The target was a STAS domain-containing protein from Acetobacteraceae.

Target sequence: MAEAVQGGSPLISLPQRLDTSAAAELKALLLEETGAAEGAVPLLDASEVDYVGGLCLQLLLASGLKVGPCSEKAAEAFALFGVQQQLLEAMDEKESRHDG

Starting antibody, numbered sequentially along each chain: VH: QVQLVQSGAEVKKPGSSVKVSCKASGGTSERYMISWVRQAPGQGLEWMGGILIDDGFTNYAQKFQGRVTITADESTSTAYMELSSLRSEDTAVYYCARATLGIIFFAFWGQGTLVTVSS VL: DIVMTQSPDSLAVSLGERATINCKSSQSLLDSYSGKNYLAWYQQKPGQPPKLLIYWASTRASGVPDRFSGSGSGTDFTLTISSLQAEDVAVYYCQQTYNLPFTFGQGTKVEIK

Here is the predicted structure of the unmutated complex.
């Protein structure tokens, strides 16, 4: 059993720019990684992403996968369109965020 | 300063379609979303869907899926909402509203467009 | 869908007194990544579009009088008008933008007693 230490799920690293020109590469990446499933559902790693376009957003939503690590720029893009709940993996609650 | 100006009131028969426009002016080049929100007489606010102006990506509330089409013309900064197969319960004021990356809430609203569906 | 429930449905308050409106969401609106609550408050007067009062649960929008304040986190939020004025007669809505579809509370009508 091969699980990532940080949550027990393998990570799929996303390209830095998820614009229209990246859509074919992203689609292939998502199909290849999900087609090789080994019992654990992978998480997307958006920690290096600095732009998310609408076409790539549709591909991410269609994949059914969650984003684990996420850059501020990617998270802001998800929030603008209101899909952060659908895409972002719930992280352990930080005490300051929980008790506000 | 951002302004959103909508097309005028419409009176429609059941079964027809309506297309409402929303022209944005005075804004920045920052990425933004135009959403459509309706309010039936004496009722609350209901989000219908939205569009990212720069690439045309749309999302719709499930309730309106298949009846609503939201489009945009980036060159004129105008968004459109078309609602088909109109029924009397579609009588409402239809608002457009704008959200941006910095403020993801609806800080700017159009004046509203009354659509009346009656025979 | 995230259900937003306001209380009370209507509220009568004497001029100059405090008005308190509650909003409860069916899911937490606190984003653990950013530490922000995806909750806004709007004021709507008859014949007018809604006006943004408060965003991020507690940040007052530009030009909004400081008698308006927002508080709360997670699932429970409050709008407070510290000293009600005649021009504050309106319907008030909370809204979440944490997930699609964006949803509003049913509204709270505020009147002068």
């Amino acid at each position: 059993m091969a699980e990532a230490v940080q949550g027990g799920s393998p990570l799929i690293s996303l390209p830095q720019r998820l614009d229209t020109s990246a859509a074919a590469e992203l689609k292939a990446l998502l199909l290849e990684e999900t087609g090789a499933a080994e019992g654990a559902v992978p998480l997307l790693d958006a920690s290096e992403v600095d732009y998310v376009g609408g076409l790539c957003l549709q591909l991410l939503l269609a994949s059914g996968l969650k984003v684990g690590p996420c850059s501020e720029k990617a998270a802001e893009a998800f929030a603008l369109f209101g899909v952060q709940q659908q895409l972002l993996e719930a992280m352990d609650e930080k005490e300051s965020r929980h008790d506000g | 300063q951002v302004q959103l100006v909508q097309s005028g009131a419409e009176v429609k028969k059941p079964g027809s379609s309506v297309k409402v426009s929303c022209k944005a002016s005075g804004g920045t080049s920052e990425r933004y979303m135009i959403s459509w929100v309706r309010q039936a007489p004496g009722q609350g606010l209901e989000w219908m869907g939205g569009i990212l102006i720069d690439d045309g990506f749309t999302n719709y509330a499930q309730k309106f899926q298949g009846r609503v089409t939201i489009t945009a013309d980036e060159s004129t900064s105008t968004a459109y909402m078309e609602l088909s197969s109109l029924r009397s319960e579609d009588t409402a004021v239809y608002y457009c509203a704008r959200a941006t990356l910095g403020i993801i809430f609806f800080a700017f609203w159009g004046q509203g467009t009354l659509v009346t569906v009656s025979s | 869908d995230i259900v937003m429930t306001q209380s009370p449905d209507s509220l009568a308050v004497s001029l100059g007194e405090r008005a308190t409106i509650n909003c409860k969401s069916s899911q937490s609106l606190l984003d653990s990544y950013s530490g922000k609550n995806y909750l806004a408050w709007y004021q709507q007067k008859p014949g007018q579009p809604p006006k943004l009062l408060i965003y991020w649960a507690s940040t007052r929008a530009s030009g909004v009088p400081d008698r308006f304040s927002g508080s709360g986190s997670g699932t429970d939020f409050t709008l407070t008008i510290s000293s009600l004025q005649a021009e504050d007669v309106a319907v008030y809505y909370c809204q979440q933008t944490y997930n699609l579809p964006f949803t509003f509370g049913q509204g709270t009508k505020v009147e002068i007693k």

All structures and effects on binding were computed, not measured by experiment.

The first mutant changed heavy Asp54 to Trp and light Phe102 to Glu. The aspartate had grazed target Tyr51, and the phenylalanine had rested on target Gly82. With both adopted, the target was predicted to be held more weakly. No reliable pose emerged, so the cause remained unclear.

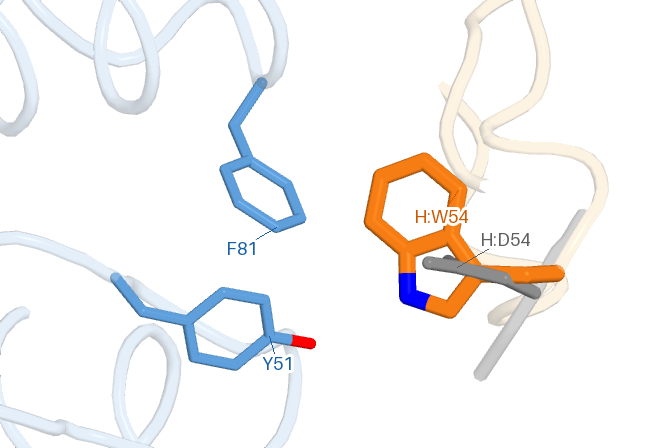
Heavy Asp54 to Trp near target Tyr51 and Phe81, with the old side chain gray, the new one orange and target residues blue. These views use one predicted model apiece and draw its polar contacts as dashes; the description keeps to bonds found in a majority of the models.

Next came heavy Arg31 to Ile and heavy Leu101 to Glu. The arginine had lain against target Tyr51 and hydrogen-bonded to the Val52 backbone, while the leucine had touched target Glu76 and Leu80. This sequence bound more loosely in the prediction, with an uncertain pose. Isoleucine cannot make that side-chain bond, and glutamate may have been repelled by Glu76.

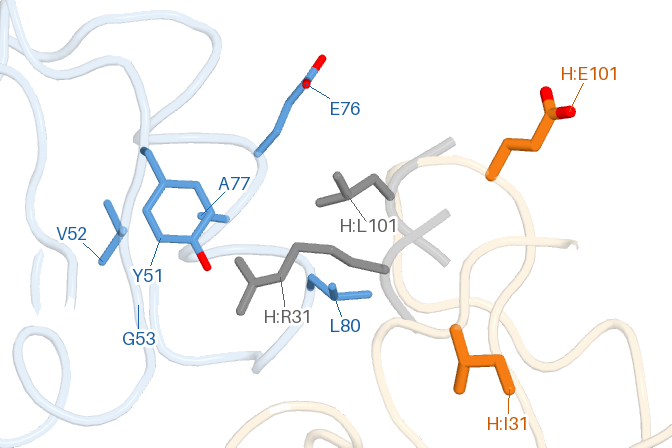
Heavy Arg31 to Ile and Leu101 to Glu, overlaid on the earlier pose near target Tyr51, Val52, Glu76 and Leu80.

Heavy Phe57 to Leu was paired with heavy Thr100 to Ile. The ring had covered target Gly54, Leu57, Gln58 and Phe81, whereas the threonine had only brushed Leu80. Owing to the pair, the modelled complex weakened. Its geometry was uncertain, but leucine may have been too small for that broad patch.

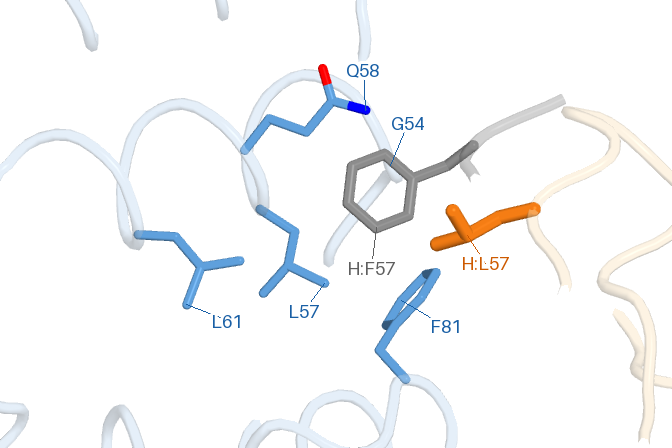
Heavy Phe57 to Leu beside target Gly54, Leu57, Gln58 and Phe81.

Light Tyr33 to Trp came with light Tyr38 to Phe. Tyr33 had touched target Cys70 and bonded to its backbone, and Tyr38 had sat on target Ala79. In their presence, predicted binding appeared enhanced, making this the running best. Trp33 spread across target Cys70, Ser71, Glu72, Ala75, Leu88 and His98, while Phe38 added Gln84. The wider coverage probably outweighed lost hydrogen bonds to Cys70 and Gln84.

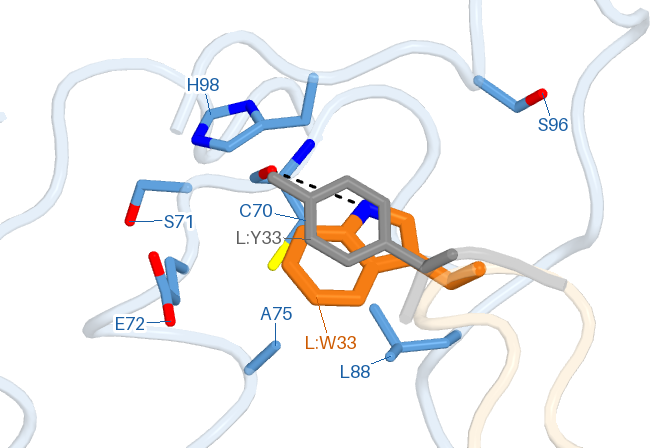
Light Tyr33 to Trp among target Cys70, Ser71, Glu72, Ala75 and Leu88.

The following mutant took light Tyr98 to Asn and light Phe102 to Arg, replacing rings that had leaned on target Gln85 and Gly82, respectively. Compared with the running best, it produced tighter computed binding and was kept. Asn98 hydrogen-bonded to target Gln84 and Gln85, and Arg102 reached the Leu80 backbone. Polar side chains plausibly suited these amides and backbone atoms better than rings had.

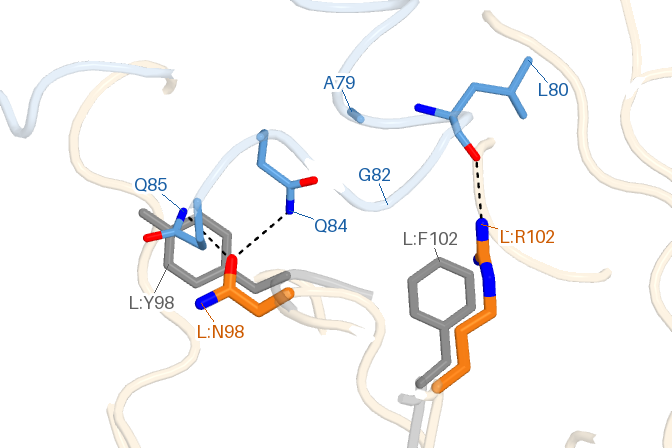
Light Tyr98 to Asn and Phe102 to Arg near target Leu80, Gly82, Gln84 and Gln85.

Heavy Arg31 to Ala and light Asn98 to Phe altered the residues bonded to target Val52 and to the two glutamines. The expected effect on affinity was strongly detrimental. No dependable pose was found, though neither replacement could have made the old side-chain hydrogen bonds.

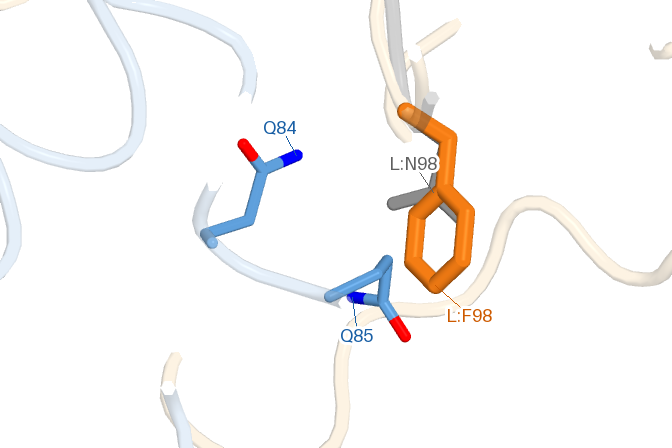
Light Asn98 to Phe, overlaid on the earlier pose beside target Gln84 and Gln85.

Light Ser32 to Asn accompanied light Leu100 to Trp. The serine had bonded to the backbone of target Met91, and the leucine had nestled against Gly82. With these adopted, the predicted hold was far weaker. Asn32 scarcely reached Met91. Trp100 added contact with target Phe81, but heavy Met33 and Ile104 lost Leu80, suggesting that its bulk disturbed neighboring packing.

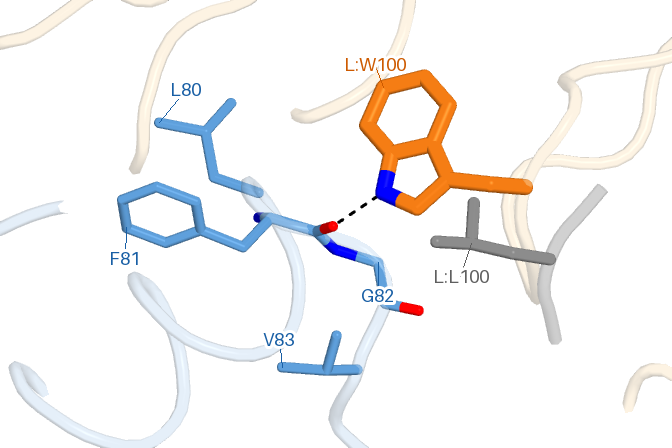
Light Leu100 to Trp beside target Leu80, Phe81, Gly82 and Val83.

Another mutant combined light Asp31 to Gly, Leu100 to Asp and Arg102 to His. The originals had contacted target Gln85, Gly82 and the Leu80 backbone, respectively. This sequence was modelled to bind much more loosely, without a trustworthy pose. Burying an aspartate or shortening the arginine's reach could each have been costly.

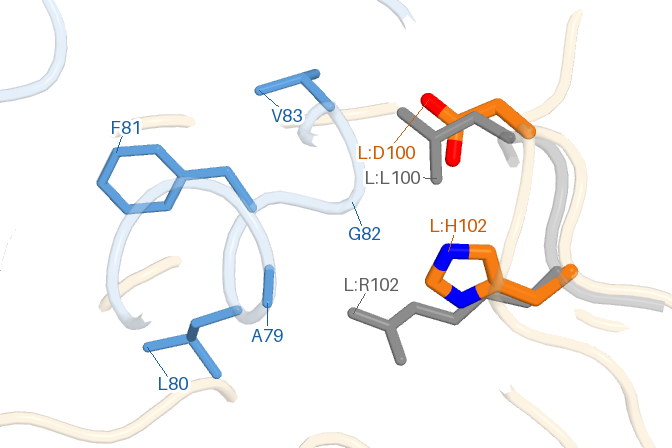
Light Arg102 to His and Leu100 to Asp, overlaid on the earlier pose near target Leu80, Phe81 and Gly82.

Heavy Asp55 to Glu joined light Ser34 to Glu and light Arg102 to Tyr. Asp55 and Arg102 had bonded to the target backbone at Gly54 and Leu80, while Ser34 had no steady partner. Owing to the trio, the computed complex weakened sharply. Glu55 kept its bond and added one to target Tyr51, but Glu34 sat near the like-charged target Glu72, and Tyr102 merely rested on Gly82. Repulsion and the lost Leu80 bond were plausible causes.

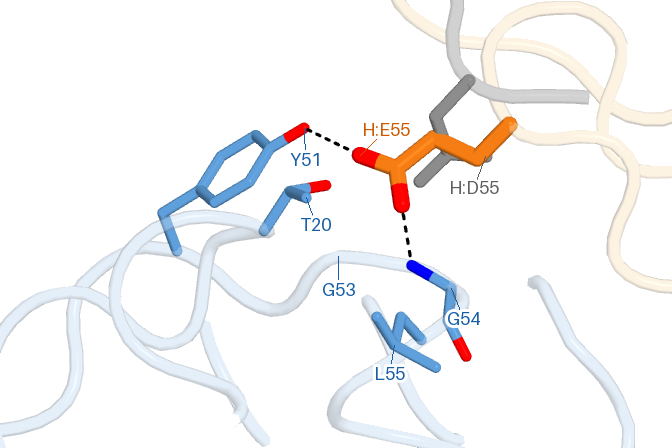
Heavy Asp55 to Glu near target Tyr51, Gly53 and Gly54.

Heavy Asp55 to Ser and light Ser34 to Arg revisited two of those sites, alongside heavy Ile104 to Thr, where the isoleucine had covered target Ala79 and Leu80. In their presence, predicted binding appeared greatly diminished. With no credible pose, contacts could not explain why, though reversing the charge tried at light 34 had not rescued this combination.

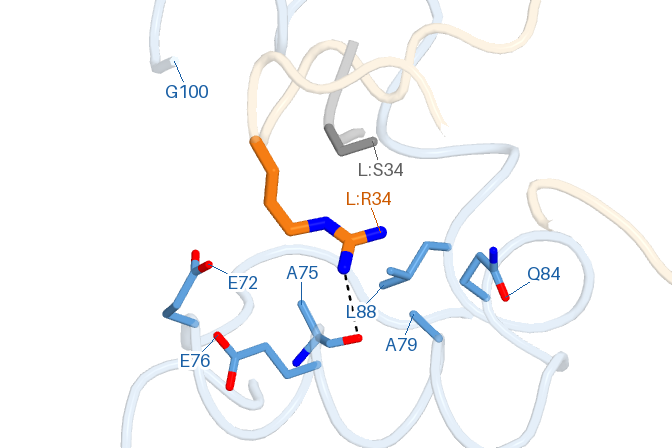
Light Ser34 to Arg near target Glu72, Ala75 and Glu76.

Light Ser32 to Leu and light Gly35 to Phe replaced the serine bonded to target Met91 and a glycine with no steady contact. Compared with the running best, they produced roughly equivalent modelled binding and were not kept. Leu32 touched target Ala90 and bonded to Met91 backbone to backbone, while Phe35 lay against Met91. Extra nonpolar contact here apparently offered little.

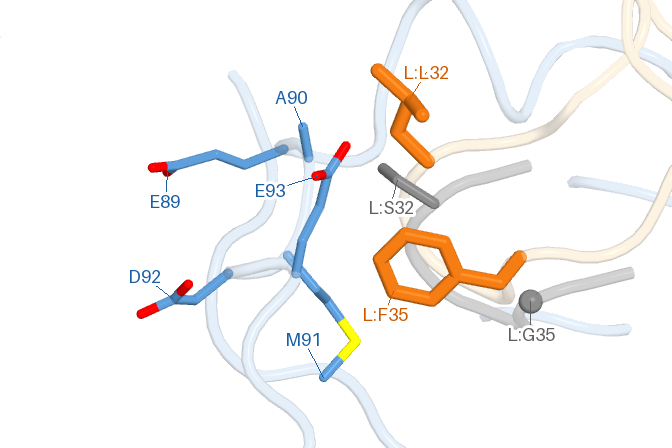
Light Ser32 to Leu and Gly35 to Phe near target Ala90 and Met91.

Heavy Leu52 to Met was tried with light Asp31 to Leu. The former residue had touched target Phe81, and the latter had hydrogen-bonded to Gln85. The expected effect on affinity was beneficial, and both were carried forward. Flexible Met52 reached Leu80 as well as Phe81, and Leu31 met target Gln84, Leu88 and Glu89. This added packing may have helped, as may new bonds from heavy Asp54 to Tyr51 and light Ser32 to Glu89.

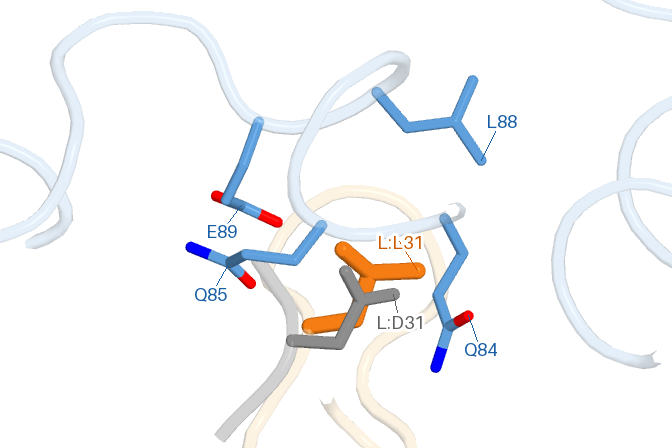
Light Asp31 to Leu among target Gln84, Gln85, Leu88 and Glu89.

Heavy Asp54 to Glu and light Leu100 to Phe enlarged the residues bonded to target Tyr51 and packed against Gly82. With both adopted, the target was predicted to be held far more weakly. Glu54 hardly touched Tyr51, and although Phe100 gained target Phe81, light Ser32 lost its Glu89 bonds. As with tryptophan, a ring at light 100 may have shifted the fit.

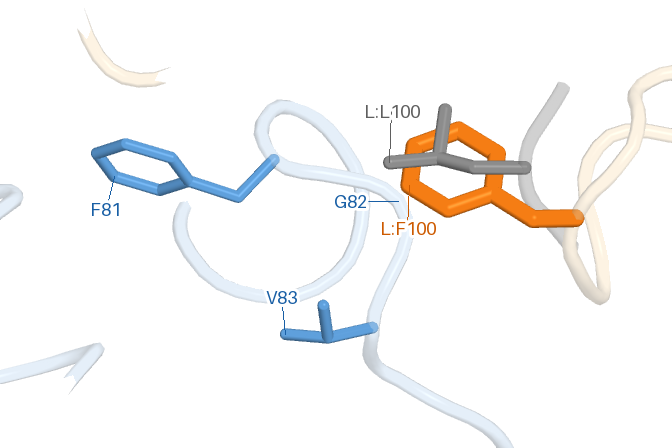
Light Leu100 to Phe beside target Phe81, Gly82 and Val83.

Heavy Gly102 to Lys, heavy Ile104 to Pro and light Leu31 to Ser came together. The glycine had lacked a steady partner, the isoleucine had covered target Ala79 and Leu80, and the leucine had touched Gln84, Leu88 and Glu89. This sequence bound more tightly in the prediction and became the running best. Lys102 found no steady contact, Pro104 preserved the packing, and Ser31 hydrogen-bonded to Gln84. Light Trp33 also bonded to the Cys70 backbone. Proline may have stiffened its loop, but no substitution could be credited alone.

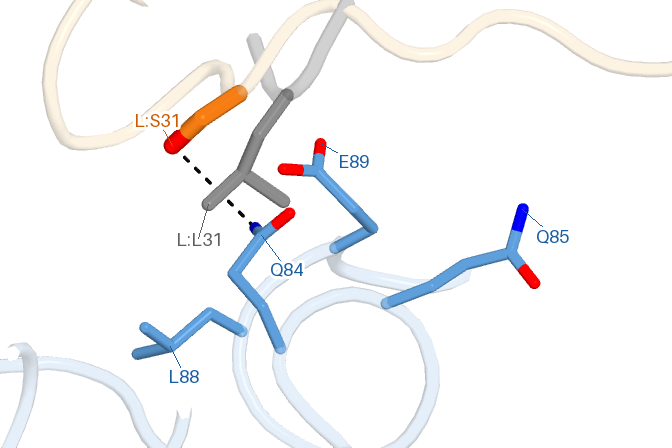
Light Leu31 to Ser near target Gln84, Gln85, Leu88 and Glu89.

Light Trp33 to Tyr was combined with light Arg102 to Tyr. The tryptophan had spanned target Cys70, Ser71, Glu72 and Ala75, and the arginine had bonded to the Leu80 backbone. Owing to the pair, the modelled complex weakened. Tyr33 touched only Cys70 and Leu88, and Tyr102 skimmed the stretch from Ala79 to Gly82. Both positions lost their bonds to the target backbone, which likely contributed.

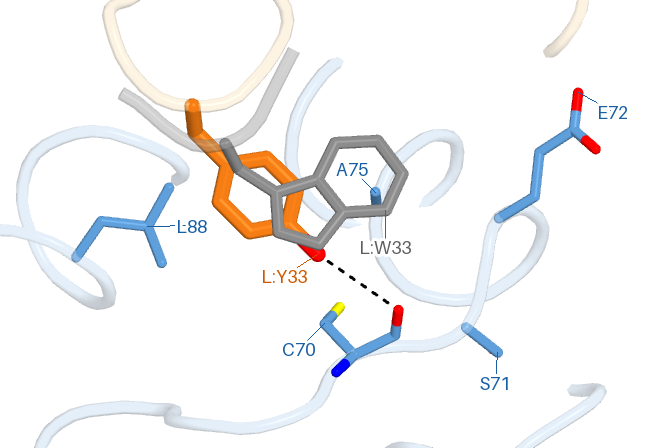
Light Trp33 to Tyr near target Cys70, Ser71, Glu72, Ala75 and Leu88.

The best design overall carried heavy Met52, Lys102 and Pro104 with light Ser31, Trp33, Phe38, Asn98 and Arg102. It had a confidently modelled interface and far better predicted binding than the start.

Final sequences: VH: QVQLVQSGAEVKKPGSSVKVSCKASGGTSERYMISWVRQAPGQGLEWMGGIMIDDGFTNYAQKFQGRVTITADESTSTAYMELSSLRSEDTAVYYCARATLKIPFFAFWGQGTLVTVSS VL: DIVMTQSPDSLAVSLGERATINCKSSQSLLSSWSGKNFLAWYQQKPGQPPKLLIYWASTRASGVPDRFSGSGSGTDFTLTISSLQAEDVAVYYCQQTNNLPRTFGQGTKVEIK

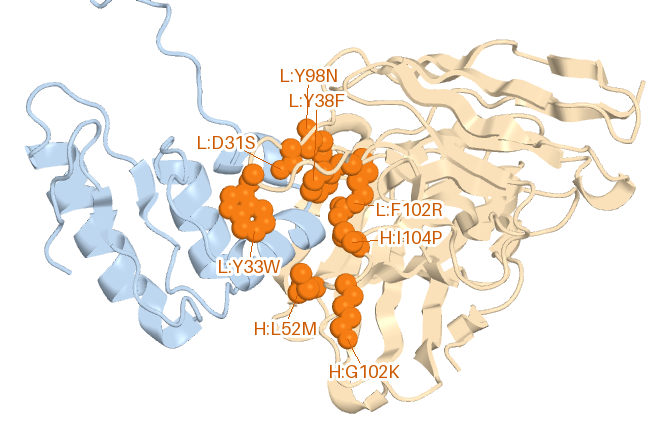
The final complex, with the target pale blue, the binder pale orange and side chains differing from the start as orange spheres.

For this target, the predictions favored nonpolar cover over Ala79, Leu80 and Phe81, supplied by heavy Met33, Met52, Phe57, Leu101 and Pro104 and light Phe38. They also favored a broad ring at light 33 near target Cys70, and small polar residues at light 31 and 98 facing Gln84 and Gln85. Hydrogen bonds from heavy Arg31, Asp54 and Asp55 held the target's Tyr51 to Gly54 stretch, while light Arg102 reached the Leu80 backbone.

Since substitutions always came in groups, the warnings are tentative. The predictions argued against rings or an acid in place of light Leu100, charge at light 34, an acid at heavy 101, and giving up heavy Arg31, heavy Phe57 or light Arg102.